The target is a nuclear transport factor 2 family protein from Sphingobacteriaceae.

Target sequence: MSTLNEQQAAEQLLSGYAEVLNAANTALIPSFYTHDGAFMPDGFKTLTKKDLDNAGGKYLKNTGFKIKYAIISVTITPEYTFIDATAQTTAVSVGKKEEANLSSRDFFVLRKEGSDWKIFRYLFNRTQN

Starting nanobody: QVQLVETGGGLVQPGGSLRLSCTASGFTFSLYYMRWVRQAPGKGLEWLSGISRSGGSATYADSVKGRFTISRDNAKNTLYLQMNSLQPDDTAVYFCAAVDGDDDDIFSLIYSEDYWGQGTQVTVSS

Computed backbone of the complex, before any changes:
């Protein structure tokens, strides 16, 4: 079994997800998730794929939001792939009119739907250095 | 220096009422969406209510809808929570928070920098 191809697929999934966020193309976000997938952001309720269908792009666009993931490790099993990552975000704060930065520890659990790895669970916690 | 200070908590009997205040300084209050959140003993944070920057639109969690009213006075940099028909399971520390963005844009709520108060204790017991 080749883990190199699966690691490349995981990296491509995260870069594609970042591209969607960075383009504020939020209509595409649900397509990254399994039908029963969930997003668990720091300090906020769990968001289902259906909740993400209704997400707007106004904040991402108006602040010039950018996110960049850095993969720490990828663990591949027959059913699931686990990704440990960090993320850095930047945006221009509307209230302060200054650039705001956020660092996080990000964890993804991927599961196949058909031939594609998709996000089954994604959570992050904010970090401070 | 950013500061949010909650006041108005205390001990109240079941069925009673309290009005919480949250006074803001160190930032332009009228540019922030505001919310109330509580933490009951041994539990996680529970979002209760949010209010638009102008005060023209408010939302509520099902658990408090009809009993709690959020409002704001931008001239006084103050957010309010009127709590009626209080029950023992409303016992919690109540926090106000400022969010840079609108409530109906979930990415604002997820990624924007939040300011939080230190909280005020509300205890409902007979």
């Amino acid at each position: 079994m080749s883990t190199l191809n699966e690691q490349q697929a995981a990296e491509q999934l995260l870069s594609g997800y970042a591209e969607v966020l960075n383009a504020a193309n939020t209509a595409l976000i649900p397509s990254f998730y399994t039908h029963d997938g969930a997003f668990m952001p720091d300090g906020f309720k769990t968001l289902t794929k259906k909740d993400l269908d209704n997400a707007g792009g106004k904040y991402l666009k108006n602040t010039g939001f950018k996110i960049k993931y850095a993969i720490i490790s990828v663990t591949i099993t027959p059913e699931y792939t686990f990704i440990d990552a960090t993320a850095q975000t930047t945006a221009v704060s509307v209230g302060k009119k200054e650039e705001a930065n956020l660092s996080s520890r990000d964890f993804f659990v991927l599961r196949k739907e058909g031939s594609d790895w998709k996000i089954f669970r994604y959570l992050f916690n904010r970090t401070q250095n | 220096q950013v500061q949010l200070v909650e006041t108005g908590g205390g001990l109240v009997q079941p069925g009673g009422s309290l009005r919480l205040s949250c006074t803001a300084s160190g930032f332009t209050f009228s540019l922030y969406y505001m919310r109330w959140v509580r933490q009951a003993p041994g539990k996680g944070l529970e979002w209760l209510s949010g209010i638009s920057r102008s005060g023209g639109s408010a939302t509520y969690a099902d658990s408090v809808k009809g009993r709690f009213t959020i409002s704001r006075d931008n001239a006084k940099n103050t957010l309010y929570l009127q709590m009626n028909s209080l029950q023992p399971d409303d016992t919690a520390v109540y926090f106000c928070a400022a969010v840079d963005g609108d409530d109906d844009d979930i990415f604002s709520l997820i990624y924007s920098e939040d300011y939080w108060g230190q909280g005020t204790q509300v205890t409902v017991s007979s």

Every structure and outcome here is computed by a prediction model, and none is measured at the bench.

What happens if Y32R, S108D and Y111K add three charges to the starting binder, our first template? Its Tyr32 touches target Gly95, Ser108 touches target Tyr59, and Tyr111 lies against target Tyr59, Phe65, Thr89 and Phe124. The step is predicted to be harmful, so the template stands. No reliable pose emerges; charges may sit poorly against those aromatic rings.

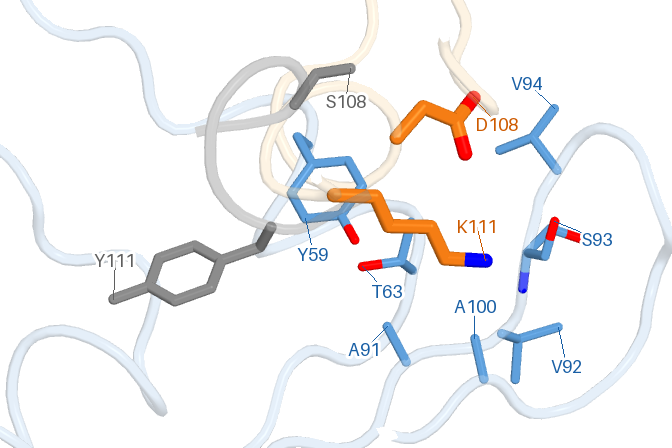
Y111K and S108D are overlaid on the template's pose near target Tyr59 and Val94, with old side chains gray, new ones orange and target residues blue. In every panel, a dashed line is a polar contact in that particular model; the text goes by what most predictions agree on, which may be fewer bonds.

What about Y32W, D100M and D105W? Binder Tyr32 touches target Gly95, Asp100 hydrogen-bonds to target Ser93 and the Val94 and Gly95 backbone, and Asp105 to the backbone of target Lys58 and Tyr59. The prediction is harmful. The binder cannot be placed confidently, perhaps because hydrophobic side chains cannot replace the aspartates' bonds.

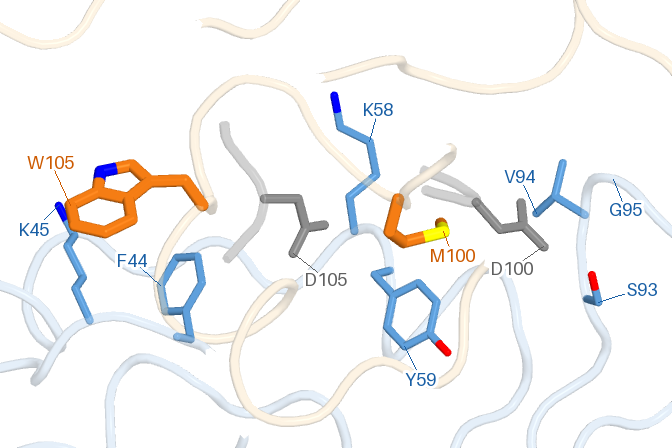
D100M and D105W are overlaid on the template's pose near target Lys58, Tyr59 and Ser93.

How does S108F fare, putting a ring where serine touches target Tyr59? It is predicted to be harmful. With no dependable pose, we can only infer that space is tight here.

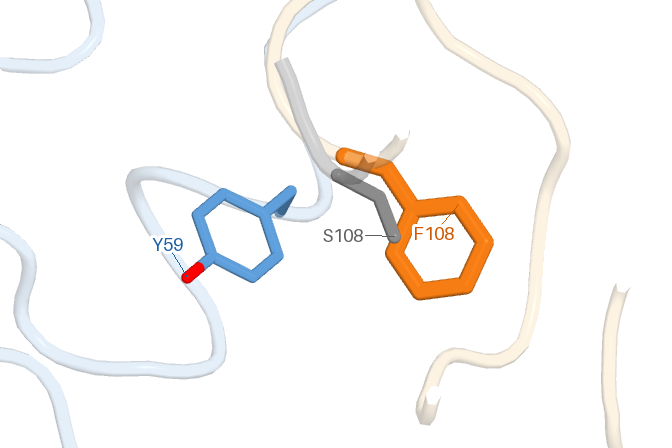
S108F appears beside target Tyr59.

What if Y111F removes the hydroxyl from the ring touching target Tyr59, Phe65, Thr89 and Phe124? This is predicted to be harmless, but without a gain it is not kept. Phenylalanine loses Thr89 and retains all three aromatic partners, suggesting the hydroxyl matters little.

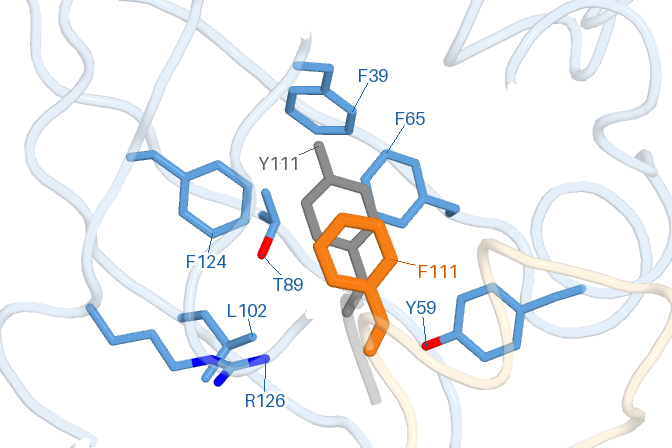
Y111F is shown with target Tyr59, Phe65, Thr89 and Phe124.

What would you expect of D102L, D105Y and F107P? Binder Asp102 grazes target Lys58, Asp105 bonds to the target's Lys58 and Tyr59 backbone, and Phe107 rests among target Leu21, Thr26, Ala55 and Leu60. The step is predicted to be very harmful and leaves the pose uncertain. Proline may bend the binder's CDR3 loop while removing a hydrophobic anchor, though no change is isolated.

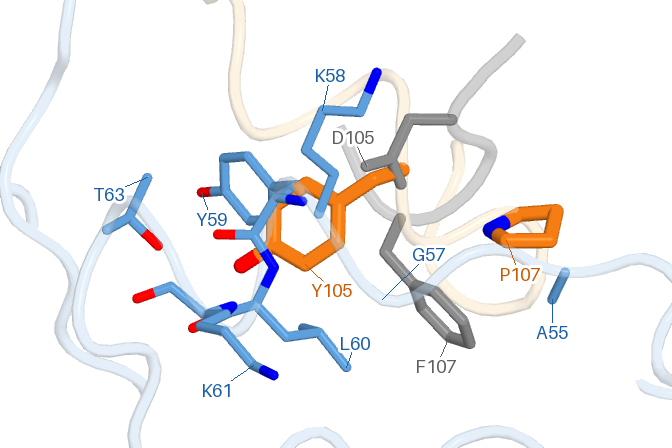
D105Y and F107P are overlaid on the template's pose near target Ala55, Lys58, Tyr59 and Leu60.

And D100N, Y111A and S112D? Binder Asp100 holds target Ser93 through Gly95, Tyr111 meets the target's aromatic cluster, and Ser112 touches target Tyr59. Together they are predicted to be harmless, and the template is unchanged. Asn100 touches target Val94, Ala111 keeps only Tyr59, and Asp112 skims target Leu102 and Arg126. The pose shifts, which may compensate for the missing ring.

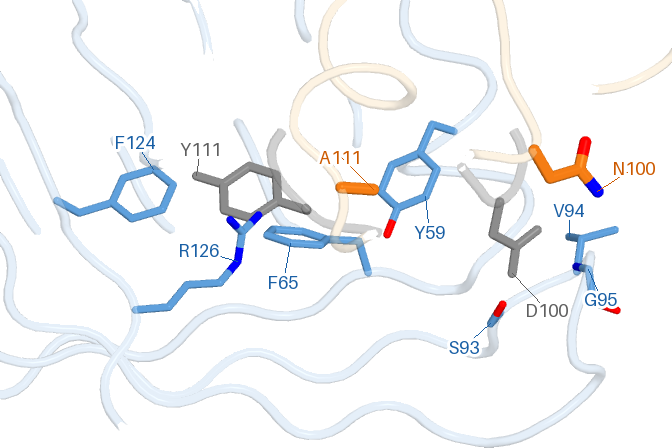
Y111A and D100N appear with target Tyr59, Phe65, Val94 and Phe124.

What does F107I do, replacing the ring among target Leu21, Thr26, Ala55 and Leu60? It is predicted to be harmless and is not carried forward. Isoleucine reaches target Ile29, Leu52 and Ala55, so this pocket apparently accepts different hydrophobic shapes.

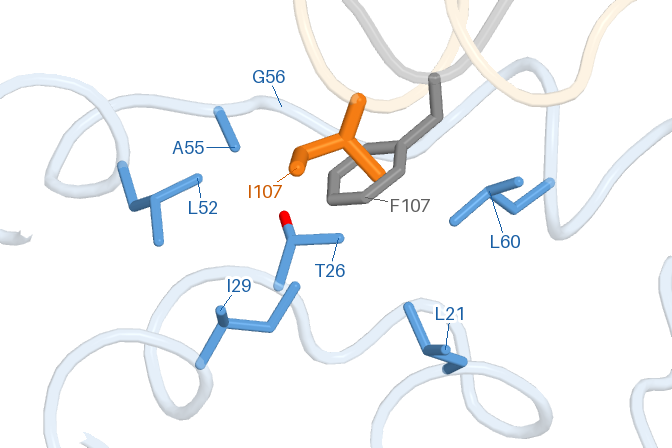
F107I is shown with target Leu21, Ile29, Leu52 and Ala55.

What comes of E113D, shortening an acid that grazes target Lys96? It is predicted to be very helpful and gives the new template. Asp113 only brushes target Lys96 and Ala100. Elsewhere, binder Trp47 gains target Gly43 and Asp105 leans on target Lys58, while Asp100 releases target Ser93 and Val94. These contacts do not explain so large a gain.

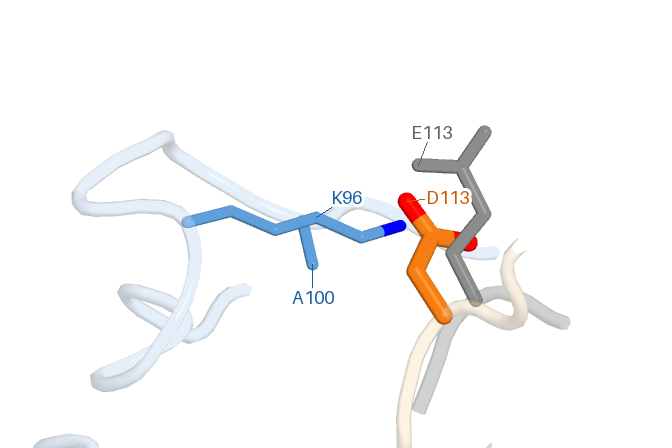
E113D appears near target Lys96 and Ala100.

How about I106Y, F107W and L109I? Binder Ile106 now touches target Leu47 and Ala55, Phe107 occupies the target's Leu21 pocket, and Leu109 touches target Phe44. This step is predicted to be helpful, and all three changes join the template.

Tyr106 adds target Phe44 and Lys45, hydrogen-bonding to the latter. Trp107 spans target Leu21, Ile29, Phe39, Leu52, Ala55, Tyr59 and Leu60, and bonds to the Gly56 backbone. Ile109 keeps Phe44, which binder Tyr33 also reaches, while binder Arg35 bonds to the backbone of target Gly43. Large rings with polar groups plausibly combine fuller packing with hydrogen bonding, but the credit belongs to the set.

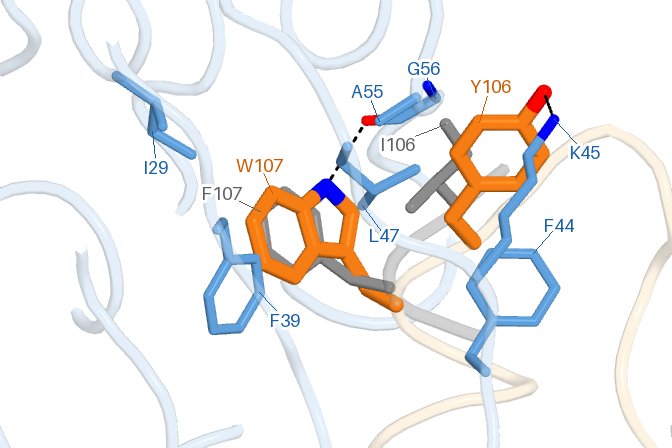
F107W and I106Y are shown with target Ile29, Phe39, Phe44, Lys45 and Gly56.

Where do Y106I, Y111F and S112G lead? Binder Tyr106 covers target Phe44, Lys45, Leu47 and Ala55, Tyr111 meets the target's aromatic cluster, and Ser112 grazes target Tyr59 and Arg126. The combination is predicted to be harmful. Ile106 loses Lys45, Phe111 loses target Thr89, and Gly112 remains peripheral. Since Y111F alone was tolerated earlier, the lost Lys45 bond or glycine's flexibility seems the likelier cause.

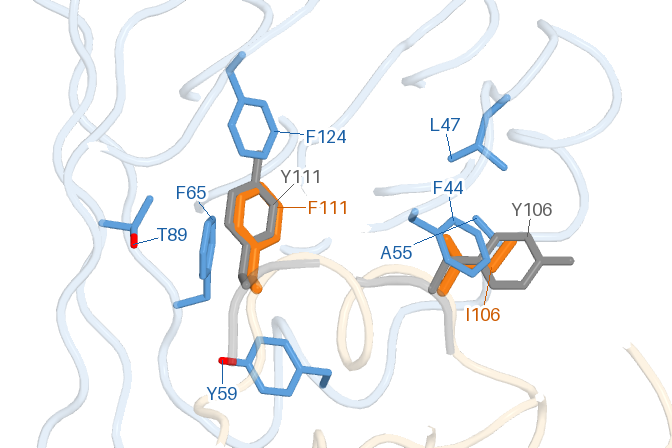
Y111F and Y106I appear with target Phe44, Leu47, Tyr59 and Phe65.

What if Y106I and Y111F come with W107Y instead? The binder's tyrosines touch the target's Phe44 loop and aromatic cluster, while Trp107 fills the pocket and bonds to target Gly56. This too is predicted to be harmful. Ile106 again loses target Lys45, Phe111 keeps the cluster, and Tyr107 touches only target Thr26, Ala55, Gly56 and Leu60. A less fully occupied pocket probably contributes.

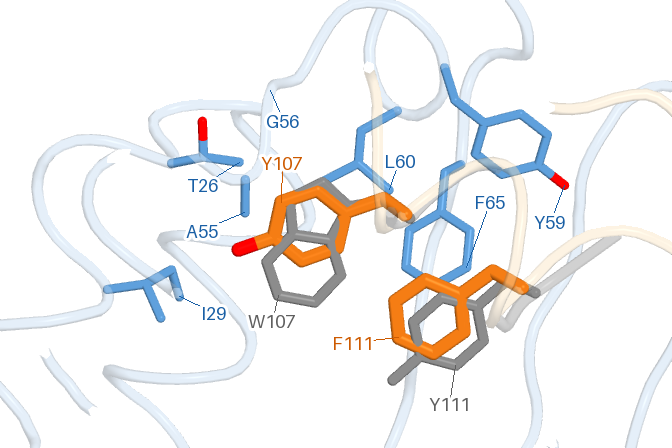
W107Y and Y111F are shown with target Thr26, Gly56, Tyr59 and Leu60.

What follows from D104N, neutralizing a residue that skims target Ala55 and Gly56? The change is predicted to be harmless, and the template stays. Asparagine makes the same faint contacts, so this charge seems unimportant.

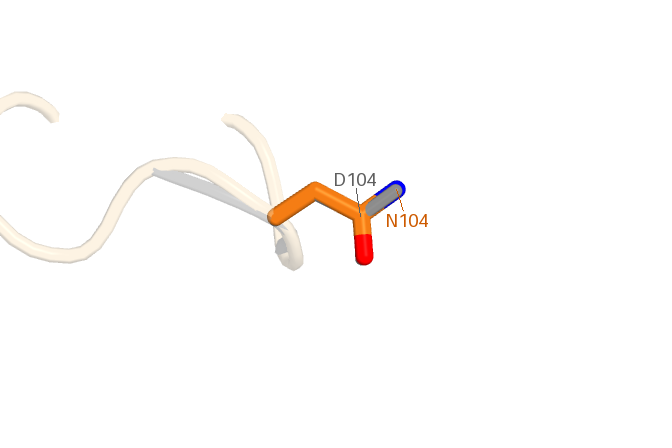
D104N is shown with no target residue near enough to draw.

What do Y33L, Y106M and S112D bring? Both binder tyrosines touch target Phe44, Tyr106 also bonds to target Lys45, and Ser112 grazes target Tyr59 and Arg126. The result is predicted to be very harmful. Leu33 finds no steady partner, Met106 loses Phe44 and Lys45, and binder Arg35 releases target Gly43. Although Asp112 rests against Tyr59, the hold on the target's Phe44 loop appears to loosen.

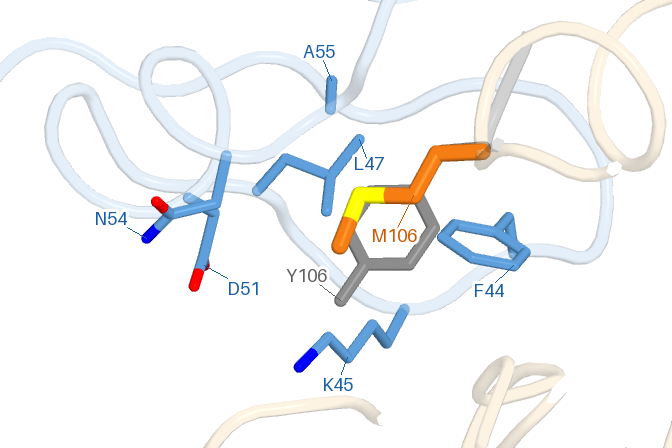
Y106M appears with target Phe44, Lys45, Leu47 and Ala55.

How does I110Y turn out, where isoleucine touches target Pro41, Phe44 and Phe124 and its backbone bonds to target Arg126? The prediction is very harmful. Tyrosine gains target Phe39 and Leu47 but loses Phe124, while binder Tyr33 and Arg35 let go of target Phe44 and Gly43. The larger ring may displace neighbouring contacts.

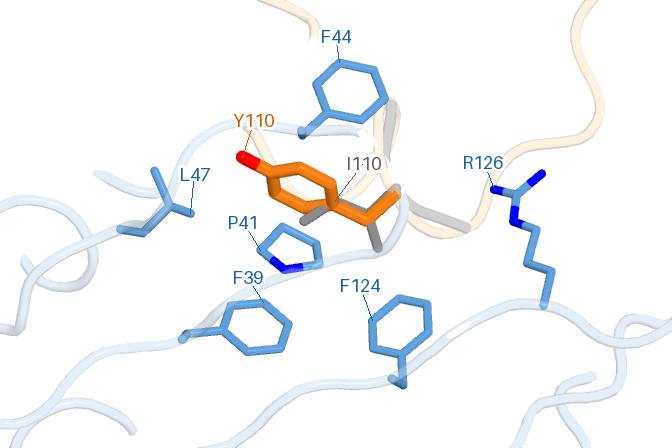
I110Y is shown with target Phe39, Pro41, Phe44 and Phe124.

What if D113R reverses the charge of the aspartate now resting on target Ala100? That is predicted to be very harmful. Arginine only skims target Glu98 through Asn101. Its length, or repulsion from nearby target Lys96, might be responsible, but the contacts do not settle it.

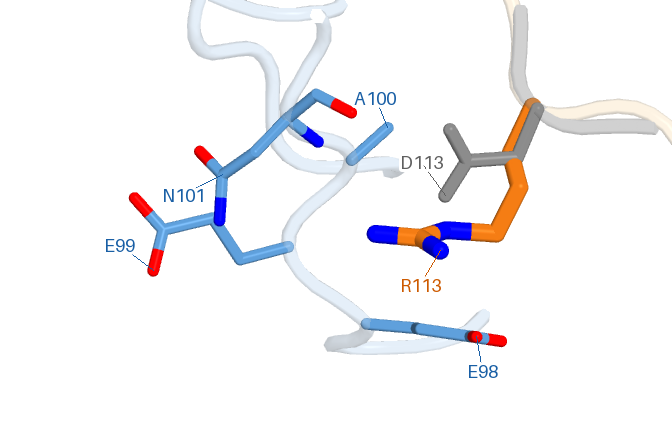
D113R appears near target Glu98, Glu99, Ala100 and Asn101.

What of Y111S, at the ring touching target Tyr59, Phe65, Thr89 and Phe124? It is predicted to be very harmful. Serine keeps Tyr59 and Phe65 only, and binder Asp105 and Tyr106 lose bonds to the target backbone. The ring probably steadies this template's loop; alanine was tolerated in another template, with companion changes and a shifted pose.

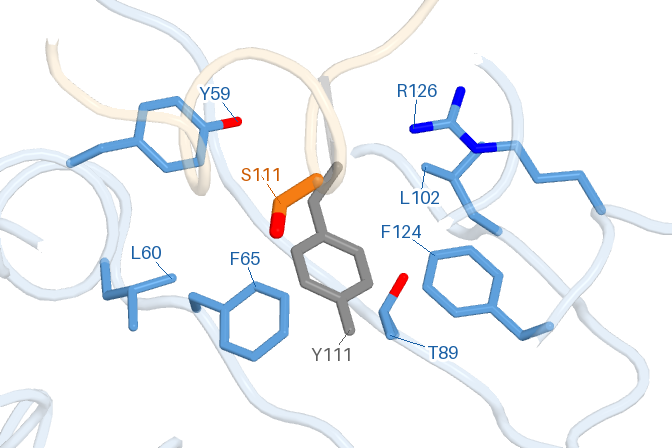
Y111S is shown with target Tyr59, Phe65, Thr89 and Phe124.

What happens with Y33I, Y106I and W107F? Binder Tyr33 and Tyr106 share target Phe44, and Trp107 fills the target's Leu21 pocket. The step is predicted to be very harmful. The pose shifts, Ile33 has no stable contact, Ile106 retains only target Ala55, and Phe107 lacks the bond to target Gly56. Loop and pocket contacts likely suffer together.

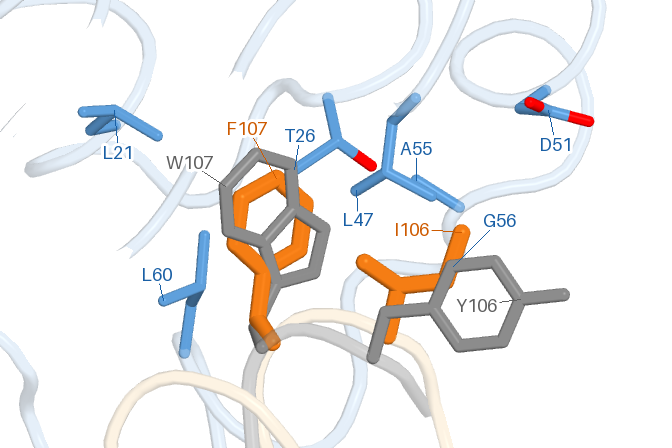
W107F and Y106I appear with target Leu21, Leu47, Ala55 and Gly56.

And I110G, removing the side chain among target Pro41, Phe44 and Phe124? This is predicted to be very harmful. No trustworthy pose remains, perhaps because glycine leaves a cavity and loosens the loop.

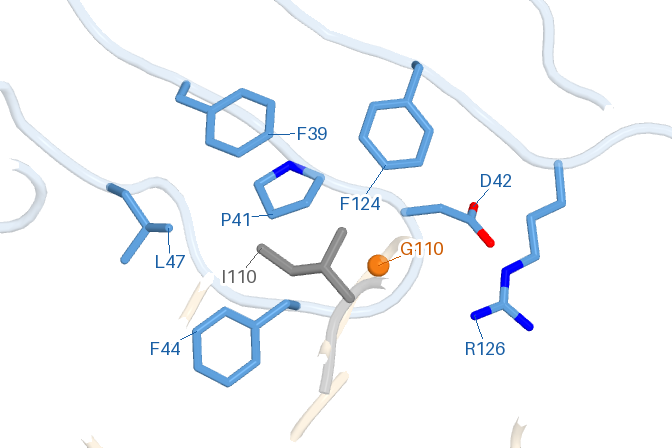
I110G is shown with target Pro41, Phe44 and Phe124.

The best design overall carries E113D, I106Y, F107W and L109I, and is predicted to be far better than the start.

Final sequence: QVQLVETGGGLVQPGGSLRLSCTASGFTFSLYYMRWVRQAPGKGLEWLSGISRSGGSATYADSVKGRFTISRDNAKNTLYLQMNSLQPDDTAVYFCAAVDGDDDDYWSIIYSDDYWGQGTQVTVSS

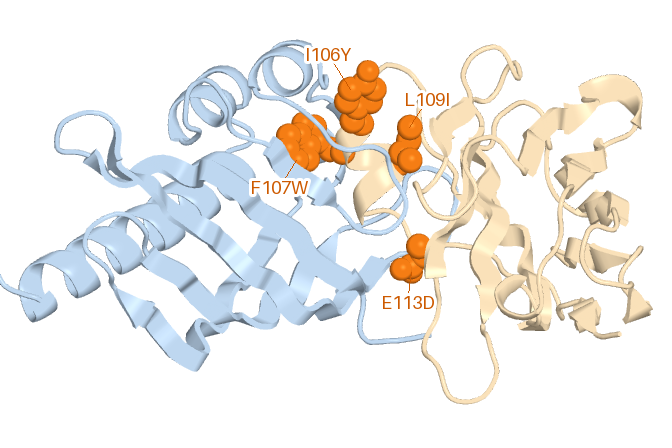
The final complex shows the target in pale blue and the binder in pale orange, with changed side chains as orange spheres.

So what does this target want? The predictions favor a hydrophobic CDR3 core edged with hydrogen bonds. Binder Trp107 fills the pocket, while Tyr106, supported by Tyr33, Arg35 and Ile109, holds the target's Phe44 loop, though these preferences rest on combined changes. Binder position 110 suits a medium, branched side chain, 111 an aromatic ring, 108 something small, and 113 aspartate rather than glutamate or arginine.

The predictions disfavor bulk at binder position 108, glycine or tyrosine at 110, serine at 111, and combinations that strip away the rings meeting target Phe44.